# A nanobody on the surface of polyhydroxyalkanoic acid synthase

The surface we are going to look at was a mostly hydrophobic patch on polyhydroxyalkanoic acid synthase from Gammaproteobacteria, where helices met a strand and some short loops. Covering it was a nanobody of 118 residues. Every structure and every effect on binding that follows came from computation, and none was measured.

Here is the target, which may be one domain of the enzyme: MAKISLTRAHQLGGAEVHRRVDALAQKLVTRFGGHYQWHDAAVRYQRAGGVDAVIECGAENIRIDVTLGPLAGFLRDTIERELNAALDSHLGG

And here is the starting nanobody: EVQLVESGGGLVQPGGSLRLSCAASDYTVRRYIRGWYRQAPGKGREFVAAINPGGRTKYADSVKGRFTISRDNSKNTVYLQMNSLRAEDTAVYYCAALTGIDRIRLYWGQGTQVTVSS

Predicted structure:
């Protein structure tokens, strides 16, 4: 199984981090389908076809851990590039 | 709208061979990642083998050296050659196709039974 782990520092308040991470999760649903749900300060995104992600909202950073199934693993580098672009777009860098 | 149809399953003795086929209804699958999964009774569906459009392959450790995935784009078909079959290979085998990054969608066939017994 292929994995992607990304971290971004932030200086956002808790409500703003929640808002921006929710927007990122909605973009994942729009682009790939599936669903997500919040658990405390984390989002779990799941989609059939082998994409499972956890987005954790820390006080000073956001951490994203993605697990890709065997077929989706062929797309790992492309998915990682798109995740980096989405993080830059939604978190301001 | 992509339909995948498996064939070639059956009953075979341990040590025997079978070749599974997965025909697709639509030539767009030439650009897709194709694969095989299997599901034994009472177990979850597990990965067996995959091949990307460029011909790169992946195999589950349990089948490496015994199974070979290949594709024939002129027939929109992928094959799974299964050699040195064992009782633990008994399962329903499903073919799968995964679209590219723009819309990641996974299509499944209906399955074909492979039974390995004495």
């Amino acid at each position: 199984m292929a994995k992607i782990s990304l971290t971004r520092a932030h200086q956002l308040g808790g409500a703003e981090v929640h808002r921006r991470v929710d927007a990122l999760a909605q973009k994942l649903v729009t682009r790939f389908g599936g669903h997500y749900q919040w658990h405390d300060a984390a989002v779990r995104y799941q989609r059939a076809g082998g994409v499972d992600a956890v987005i954790e909202c820390g006080a000073e950073n956001i951490r994203i851990d993605v697990t890709l199934g065997p077929l989706a693993g062929f797309l790992r580098d492309t998915i990682e590039r798109e995740l980096n672009a989405a993080l830059d777009s939604h978190l301001g860098g | 709208e992509v339909q995948l149809v498996e064939s070639g399953g059956g009953l075979v003795q341990p040590g025997g061979s079978l070749r599974l086929s997965c025909a697709a209804s639509d030539y767009t699958v030439r650009r897709y990642i194709r694969g095989w999964y299997r599901q034994a009774p009472g177990k979850g569906r597990e990965f067996v083998a995959a091949i990307n459009p460029g011909g790169r392959t992946k195999y589950a450790d349990s089948v490496k050296g015994r199974f070979t995935i290949s594709r024939d784009n002129s027939k929109n078909t992928v094959y799974l050659q299964m050699n040195s079959l064992r009782a633990e290979d008994t399962a329903v085998y499903y073919c799968a196709a995964l679209t590219g990054i723009d819309r990641i969608r996974l299509y499944w066939g209906q399955g074909t039974q492979v039974t390995v017994s004495s």

I number both chains sequentially, with no antibody scheme. At the outset, the target's L71 and F74 were surrounded by binder residues from CDR1, CDR2 and the framework. CDR3 reached across to the target's R31, F32, R47 and L75. Each mutant was compared with the parent, meaning the best design up to that point, and every replacement I name is in the binder.

## CDR3 and the neighbouring loops

The binder bearing N52Q+I104R was predicted to stick to the target less well than the parent. N52, in CDR2, had rested against the target's F74. I104, in CDR3, had packed on L75 and made a backbone hydrogen bond to R47. The mutant had no reliable pose, so I cannot show you new contacts. An arginine may have been unwelcome between a leucine and another arginine, but the two replacements could not be separated.

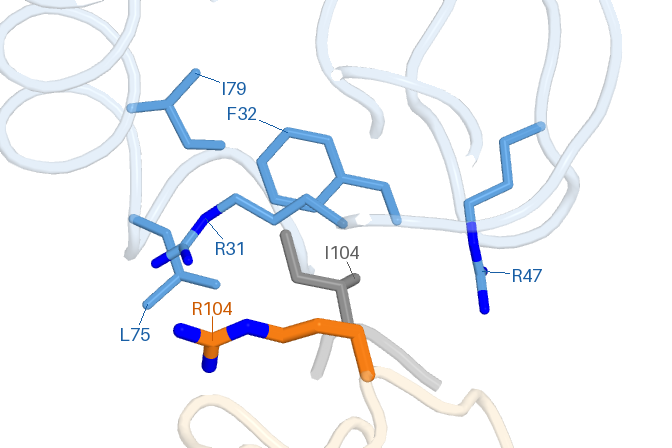
I104R overlaid on the parent's pose near target R31, F32, R47, L75 and I79, with the old side chain gray, the new one orange and the target blue. These views use one predicted model apiece and draw its polar contacts as dashes; a bond that most other predictions lack is treated as absent in the text.

Per the model, I104W probably boosted affinity for the target. Tryptophan kept the backbone hydrogen bond to the target's R47 and added one to the backbone of A48. Where isoleucine had packed only on L75, the indole also reached R47, G49, V51, A72 and I79. I take this to mean that a broad ring system filled space that isoleucine had left open. This mutant became the parent.

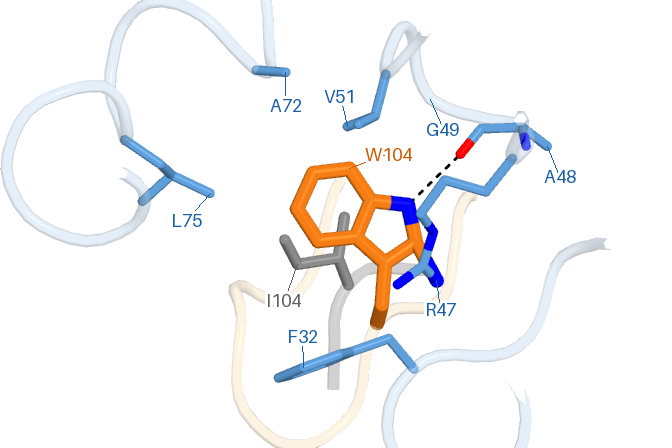
I104W among target F32, R47, A48, G49, V51, A72 and L75.

For I51M+A96V+L98I+W104Y, predicted binding was lower. Tyrosine at 104 kept the bond to the target's R47 but gave up G49, V51 and A72, lying instead toward F32, T78 and E82, with a hydrogen bond to E82. Also in CDR3, I98 traded the target's A72 for L75, and V96 gained packing on L71. M51, in CDR2, lost a marginal contact with F74. Losing the indole was a plausible cost, though only one of several changes.

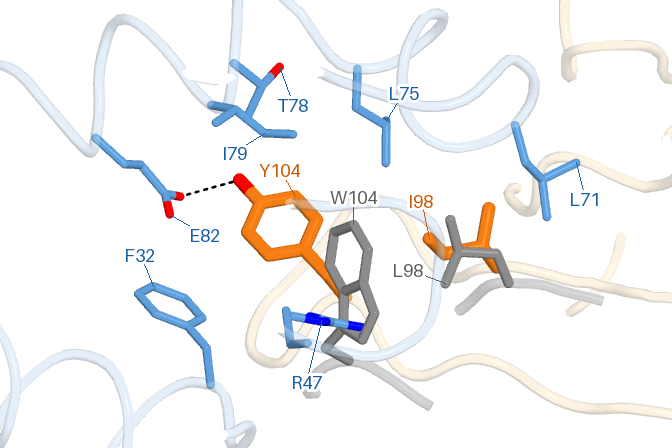
W104Y and L98I with target F32, R47, L71, L75, T78, I79 and E82.

The likely effect of R31Y, as modelled, was that binding got neither stronger nor weaker. This was the binder's own R31, in CDR1, and neither arginine nor tyrosine made steady contact with the target. The parent stayed as it was.

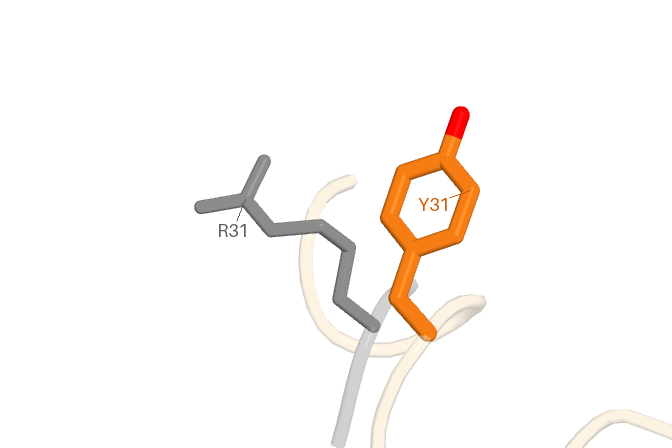
R31Y in the binder, with no target residue close enough to draw.

## The contacts around F74 and L71

The binder bearing N52I+I101G was expected to hold the target far worse than the parent. I101, in CDR3, had packed on the target's F32, T78, I79 and E82, and N52 on F74. No dependable pose emerged. Glycine removed a hydrophobic side chain and may have loosened the loop, but the branched isoleucine at 52 could equally have been responsible.

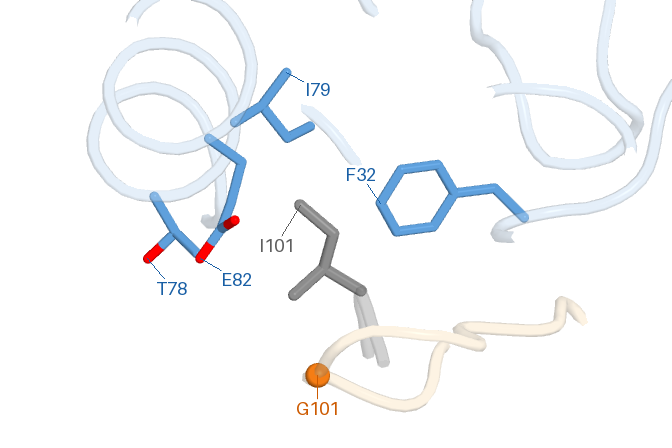
I101G with target F32, T78, I79 and E82.

According to the model, N52L probably lowered affinity a great deal. Here position 52 changed alone, and that was enough to leave the pose uncertain. You might think leucine a natural partner for the target's F74. Yet glutamine, isoleucine and leucine had all now appeared in poorer mutants, which suggested that asparagine's particular combination of compact shape and polarity mattered, perhaps in supporting CDR2.

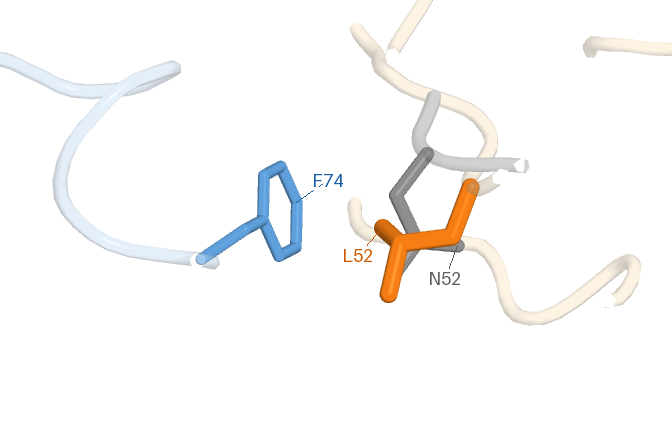
N52L beside target F74.

For L106T, computed binding was lower. In the parent, this CDR3 leucine only grazed the target's A48, G49 and L71, and threonine grazed just G49. The shorter, more polar side chain may have covered the rim of the patch less well, although such light contacts explained little.

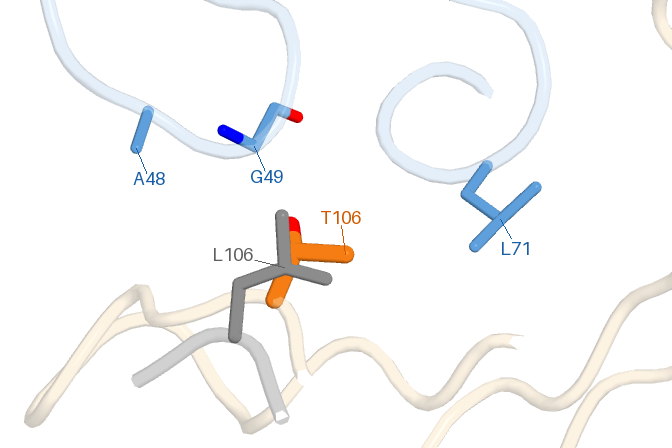
L106T near target A48, G49 and L71.

The likely effect of A50V+L98I+G100N+I101L was a large weakening of predicted binding. A50, in CDR2, had sat on the target's F74 and L98 on L71 and A72. G100 had brushed L75, while I101 lay on F32 and its neighbours. The mutant could not be placed with confidence. Each replacement looked modest, but added bulk and altered branching may together have spoiled a close fit.

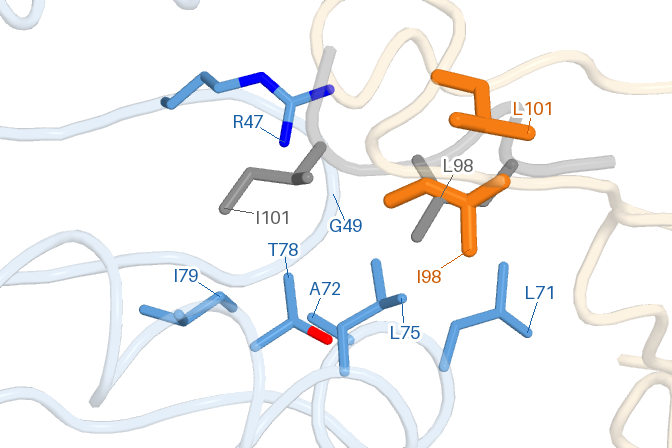
L98I and I101L with target R47, G49, L71, A72, L75, T78 and I79.

## The middle of CDR3 and the hydrophobic patch

The binder bearing G55L+G100P+D102G+R103I was predicted to stick better than the parent. R103 had made no steady contact, whereas I103 packed on the target's F32 and G33. P100 settled on L75, L98 gained A48 and G49, and W104 formed a backbone-to-backbone hydrogen bond with F32. Position 55, in CDR2, stayed clear of the target.

Notice what was given up. D102's salt bridge to the target's R31 disappeared, and I101 left F32, T78 and I79. My reading is that proline and glycine reshaped the loop and brought different hydrophobic residues to bear, though no single replacement could take the credit. All four were carried forward in the new parent.

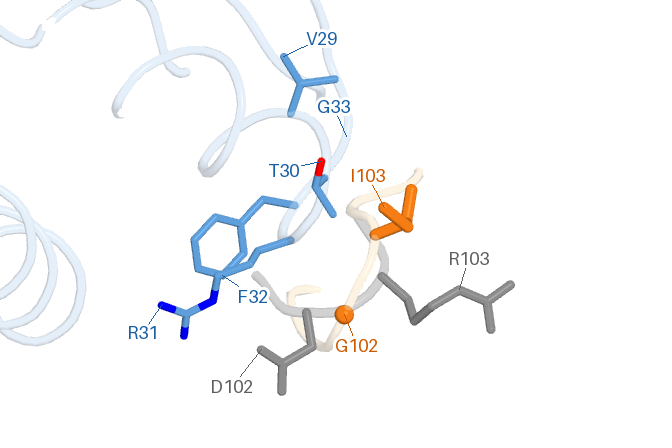
R103I and D102G, with the earlier binder overlaid on the mutant's pose, near target V29, T30, R31, F32 and G33.

Per the model, I33L+A50S probably cut affinity sharply. The binder's I33, in CDR1, had touched the target's L71, F74 and L75 at once, and A50 had packed on F74. No convincing pose was found. Leucine moved a branch point and serine put a hydroxyl beside an aromatic ring, and either might have disturbed this nonpolar cluster.

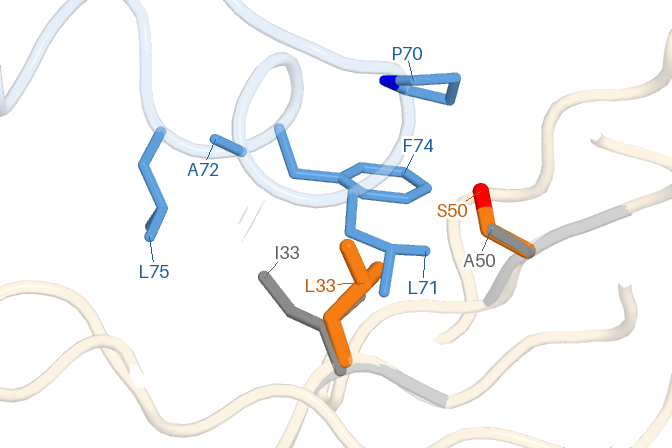
I33L and A50S overlaid on the parent's pose, with target P70, L71, A72, F74 and L75.

For A50V+L98Y, modelled binding was far lower. And yet both residues gained contacts. V50 added the target's L71 to F74. Y98 kept leucine's partners, added A72, and hydrogen-bonded to R47 and the backbone of A48. Meanwhile, the binder's W104 lost its packing on A48 and V51. The larger side chains may have crowded the tryptophan, so that the extra contacts came with a poorer overall fit.

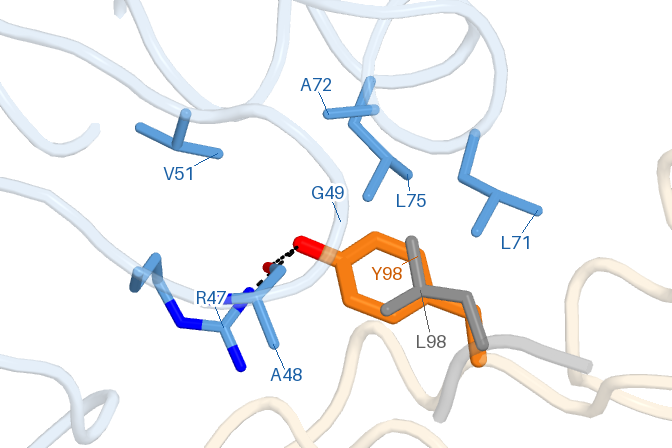
L98Y among target R47, A48, G49, V51, L71, A72 and L75.

The likely effect of W104M, in the calculations, was weaker binding. Tryptophan had packed on the target's F32, R47, A48, V51, L75 and I79. Methionine retained only R47, and the backbone bond to F32 was lost. Because this replacement came alone, it was good evidence that hydrophobicity was not enough here, and that the site probably needed the breadth and rigidity of the indole.

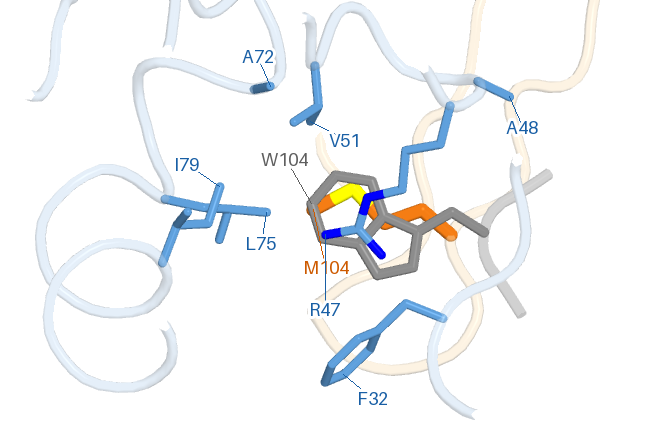
W104M with target F32, R47, A48, V51, A72, L75 and I79.

## Where the three CDRs meet F74 and L75

The binder bearing I33V+R56N+L98R+P100T was predicted to stick far less well than the parent. Its pose was unresolved. Previously, I33 had spanned the target's L71, F74 and L75, and R56 in CDR2 had skimmed F74. L98 had covered A48, G49 and L71, and P100 had lain on L75. A charge at 98, on that nonpolar surface, was one suspect among several.

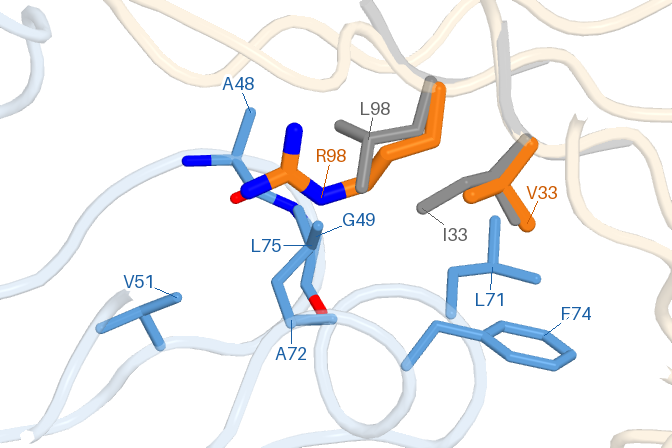
L98R and I33V overlaid on the parent's pose, with target A48, G49, V51, L71, A72, F74 and L75.

By the model's estimate, I33W+K58V probably reduced affinity greatly. Again there was no trustworthy pose. Tryptophan may have been too large for the space I33 occupied against the target's L71, F74 and L75. Valine, for its part, removed the long lysine chain that CDR2 had laid on F74.

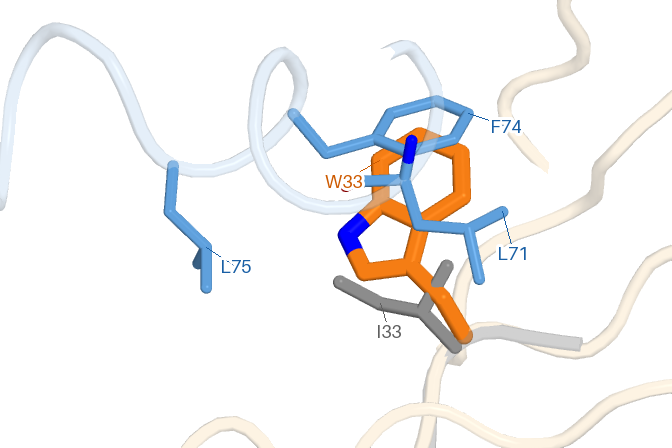
I33W overlaid on the parent's pose beside target L71, F74 and L75.

For R56Q+P100Y, predicted binding was higher. Arginine had scarcely reached the target's F74, but glutamine packed against it. Tyrosine took over proline's contact with L75. A neutral side chain beside F74 and a broader ring on L75 could each have helped, and neither was tested alone. The pair was kept, giving a new parent.

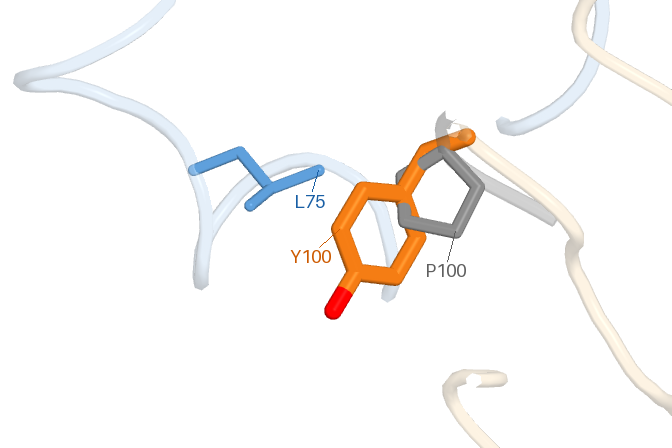
P100Y beside target L75.

The likely effect of I33V+L98F+W104L+R105L was that computed binding became much weaker. L104 packed only on the target's F32 and R47, and its backbone bond moved to the target's R31. V33 no longer reached L75, F98 exchanged A48 and G49 for A72 and L75, and L105 lost arginine's faint contact with A48. The binder's Y100 slid off L75, and I103 came away from F32 and G33. The whole loop seemed to have shifted, plausibly in part because the tryptophan was gone.

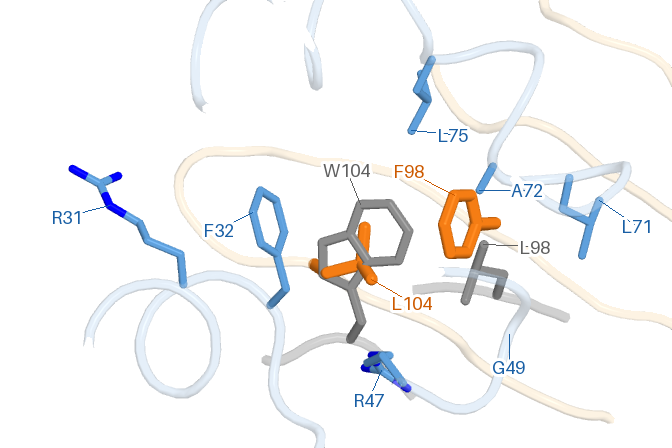
W104L and L98F with target R31, F32, R47, G49, L71, A72 and L75.

The binder bearing I33E+Y100S+G102E+R105E was expected to stick far worse than the parent. It gave no credible pose. In the parent, G102 and R105 had only skimmed the target, near R31 and A48 respectively, while I33 and Y100 both packed on L75. Burying a glutamate at 33 among leucines and a phenylalanine would probably have been costly, and serine removed the ring at 100 as well.

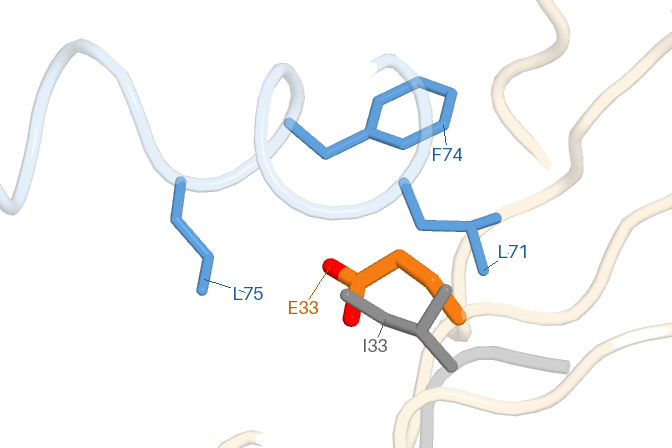
I33E beside target L71, F74 and L75.

## The CDR2 and CDR1 edges

Per the model, Q56V probably did not alter affinity. Valine packed on the target's F74 just as glutamine had, suggesting that this contact did not depend on the amide. The parent kept Q56.

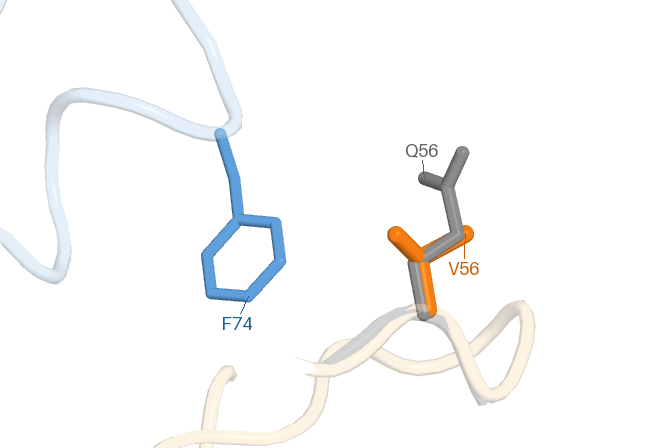
Q56V beside target F74.

For R31Y, this time in the current parent, predicted binding was far lower. The same replacement had been neutral earlier, and the binder's residue 31 still made no steady contact with the target. Elsewhere, though, L98 lost the target's G49, I103 lost G33, and W104 lost its backbone bond to F32, while other binder residues gained contacts with L71 and A72. The effect may have been indirect, through the remodelled CDR3, but the contacts did not reveal how. The replacement was not kept.

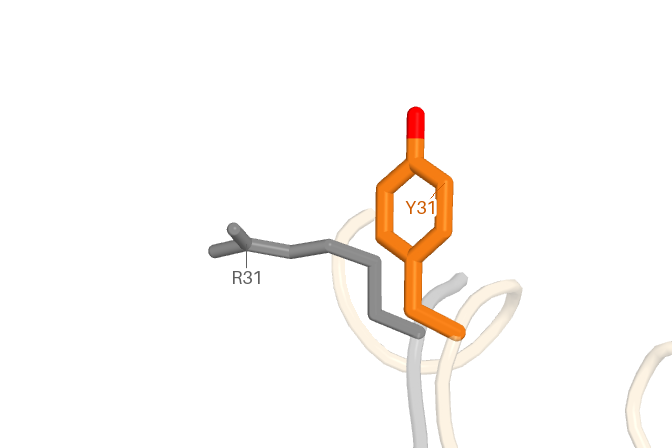
R31Y in the binder, with no target residue within drawing range.

## What the target asked of a binder

The best design overall carried G55L+R56Q+G100Y+D102G+R103I+I104W. It had a confidently modelled interface and was predicted to bind far better than the starting nanobody.

Here is its sequence: EVQLVESGGGLVQPGGSLRLSCAASDYTVRRYIRGWYRQAPGKGREFVAAINPGLQTKYADSVKGRFTISRDNSKNTVYLQMNSLRAEDTAVYYCAALTYIGIWRLYWGQGTQVTVSS

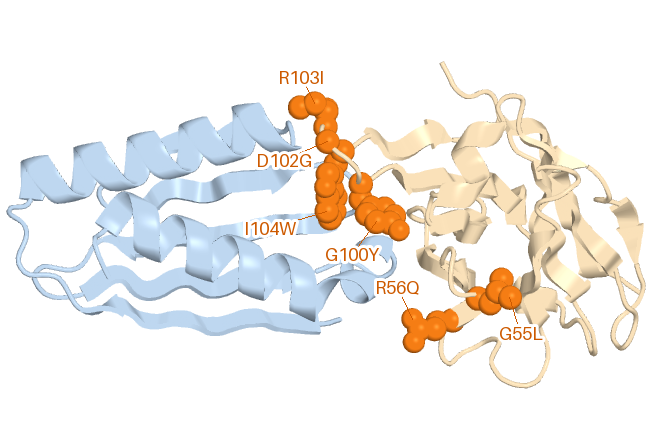
The whole final complex, with the target pale blue, the binder pale orange and the side chains that differ from the start as orange spheres.

So what did the predictions favor? Most clearly, they favored tryptophan at binder position 104, spanning the target's F32, R47, A48, V51, L75 and I79. Around it they favored an uncharged CDR3 face, with isoleucine at 103 on F32 and G33, tyrosine at 100 on L75, and leucines at 98 and 106. The support for 100 and 103 came from combined replacements, and the salt bridge to the target's R31 proved dispensable in the reshaped loop.

Around the target's L71 and F74, they favored keeping the existing fit: isoleucine at binder position 33, a small alanine at 50, asparagine at 52 and lysine at 58, with framework Y37 on L71 and F47 on P70. Of these, only 52 was tested alone. Position 56 accepted either glutamine or valine.

They argued against a smaller side chain at 104, leucine at 52 and threonine at 106. Less directly, they argued against extra bulk or charge at 33 and 98, and against enlarging 50. They also favored leaving the binder's R31 in place, since a replacement that was harmless in one parent was costly in another, even without touching the target.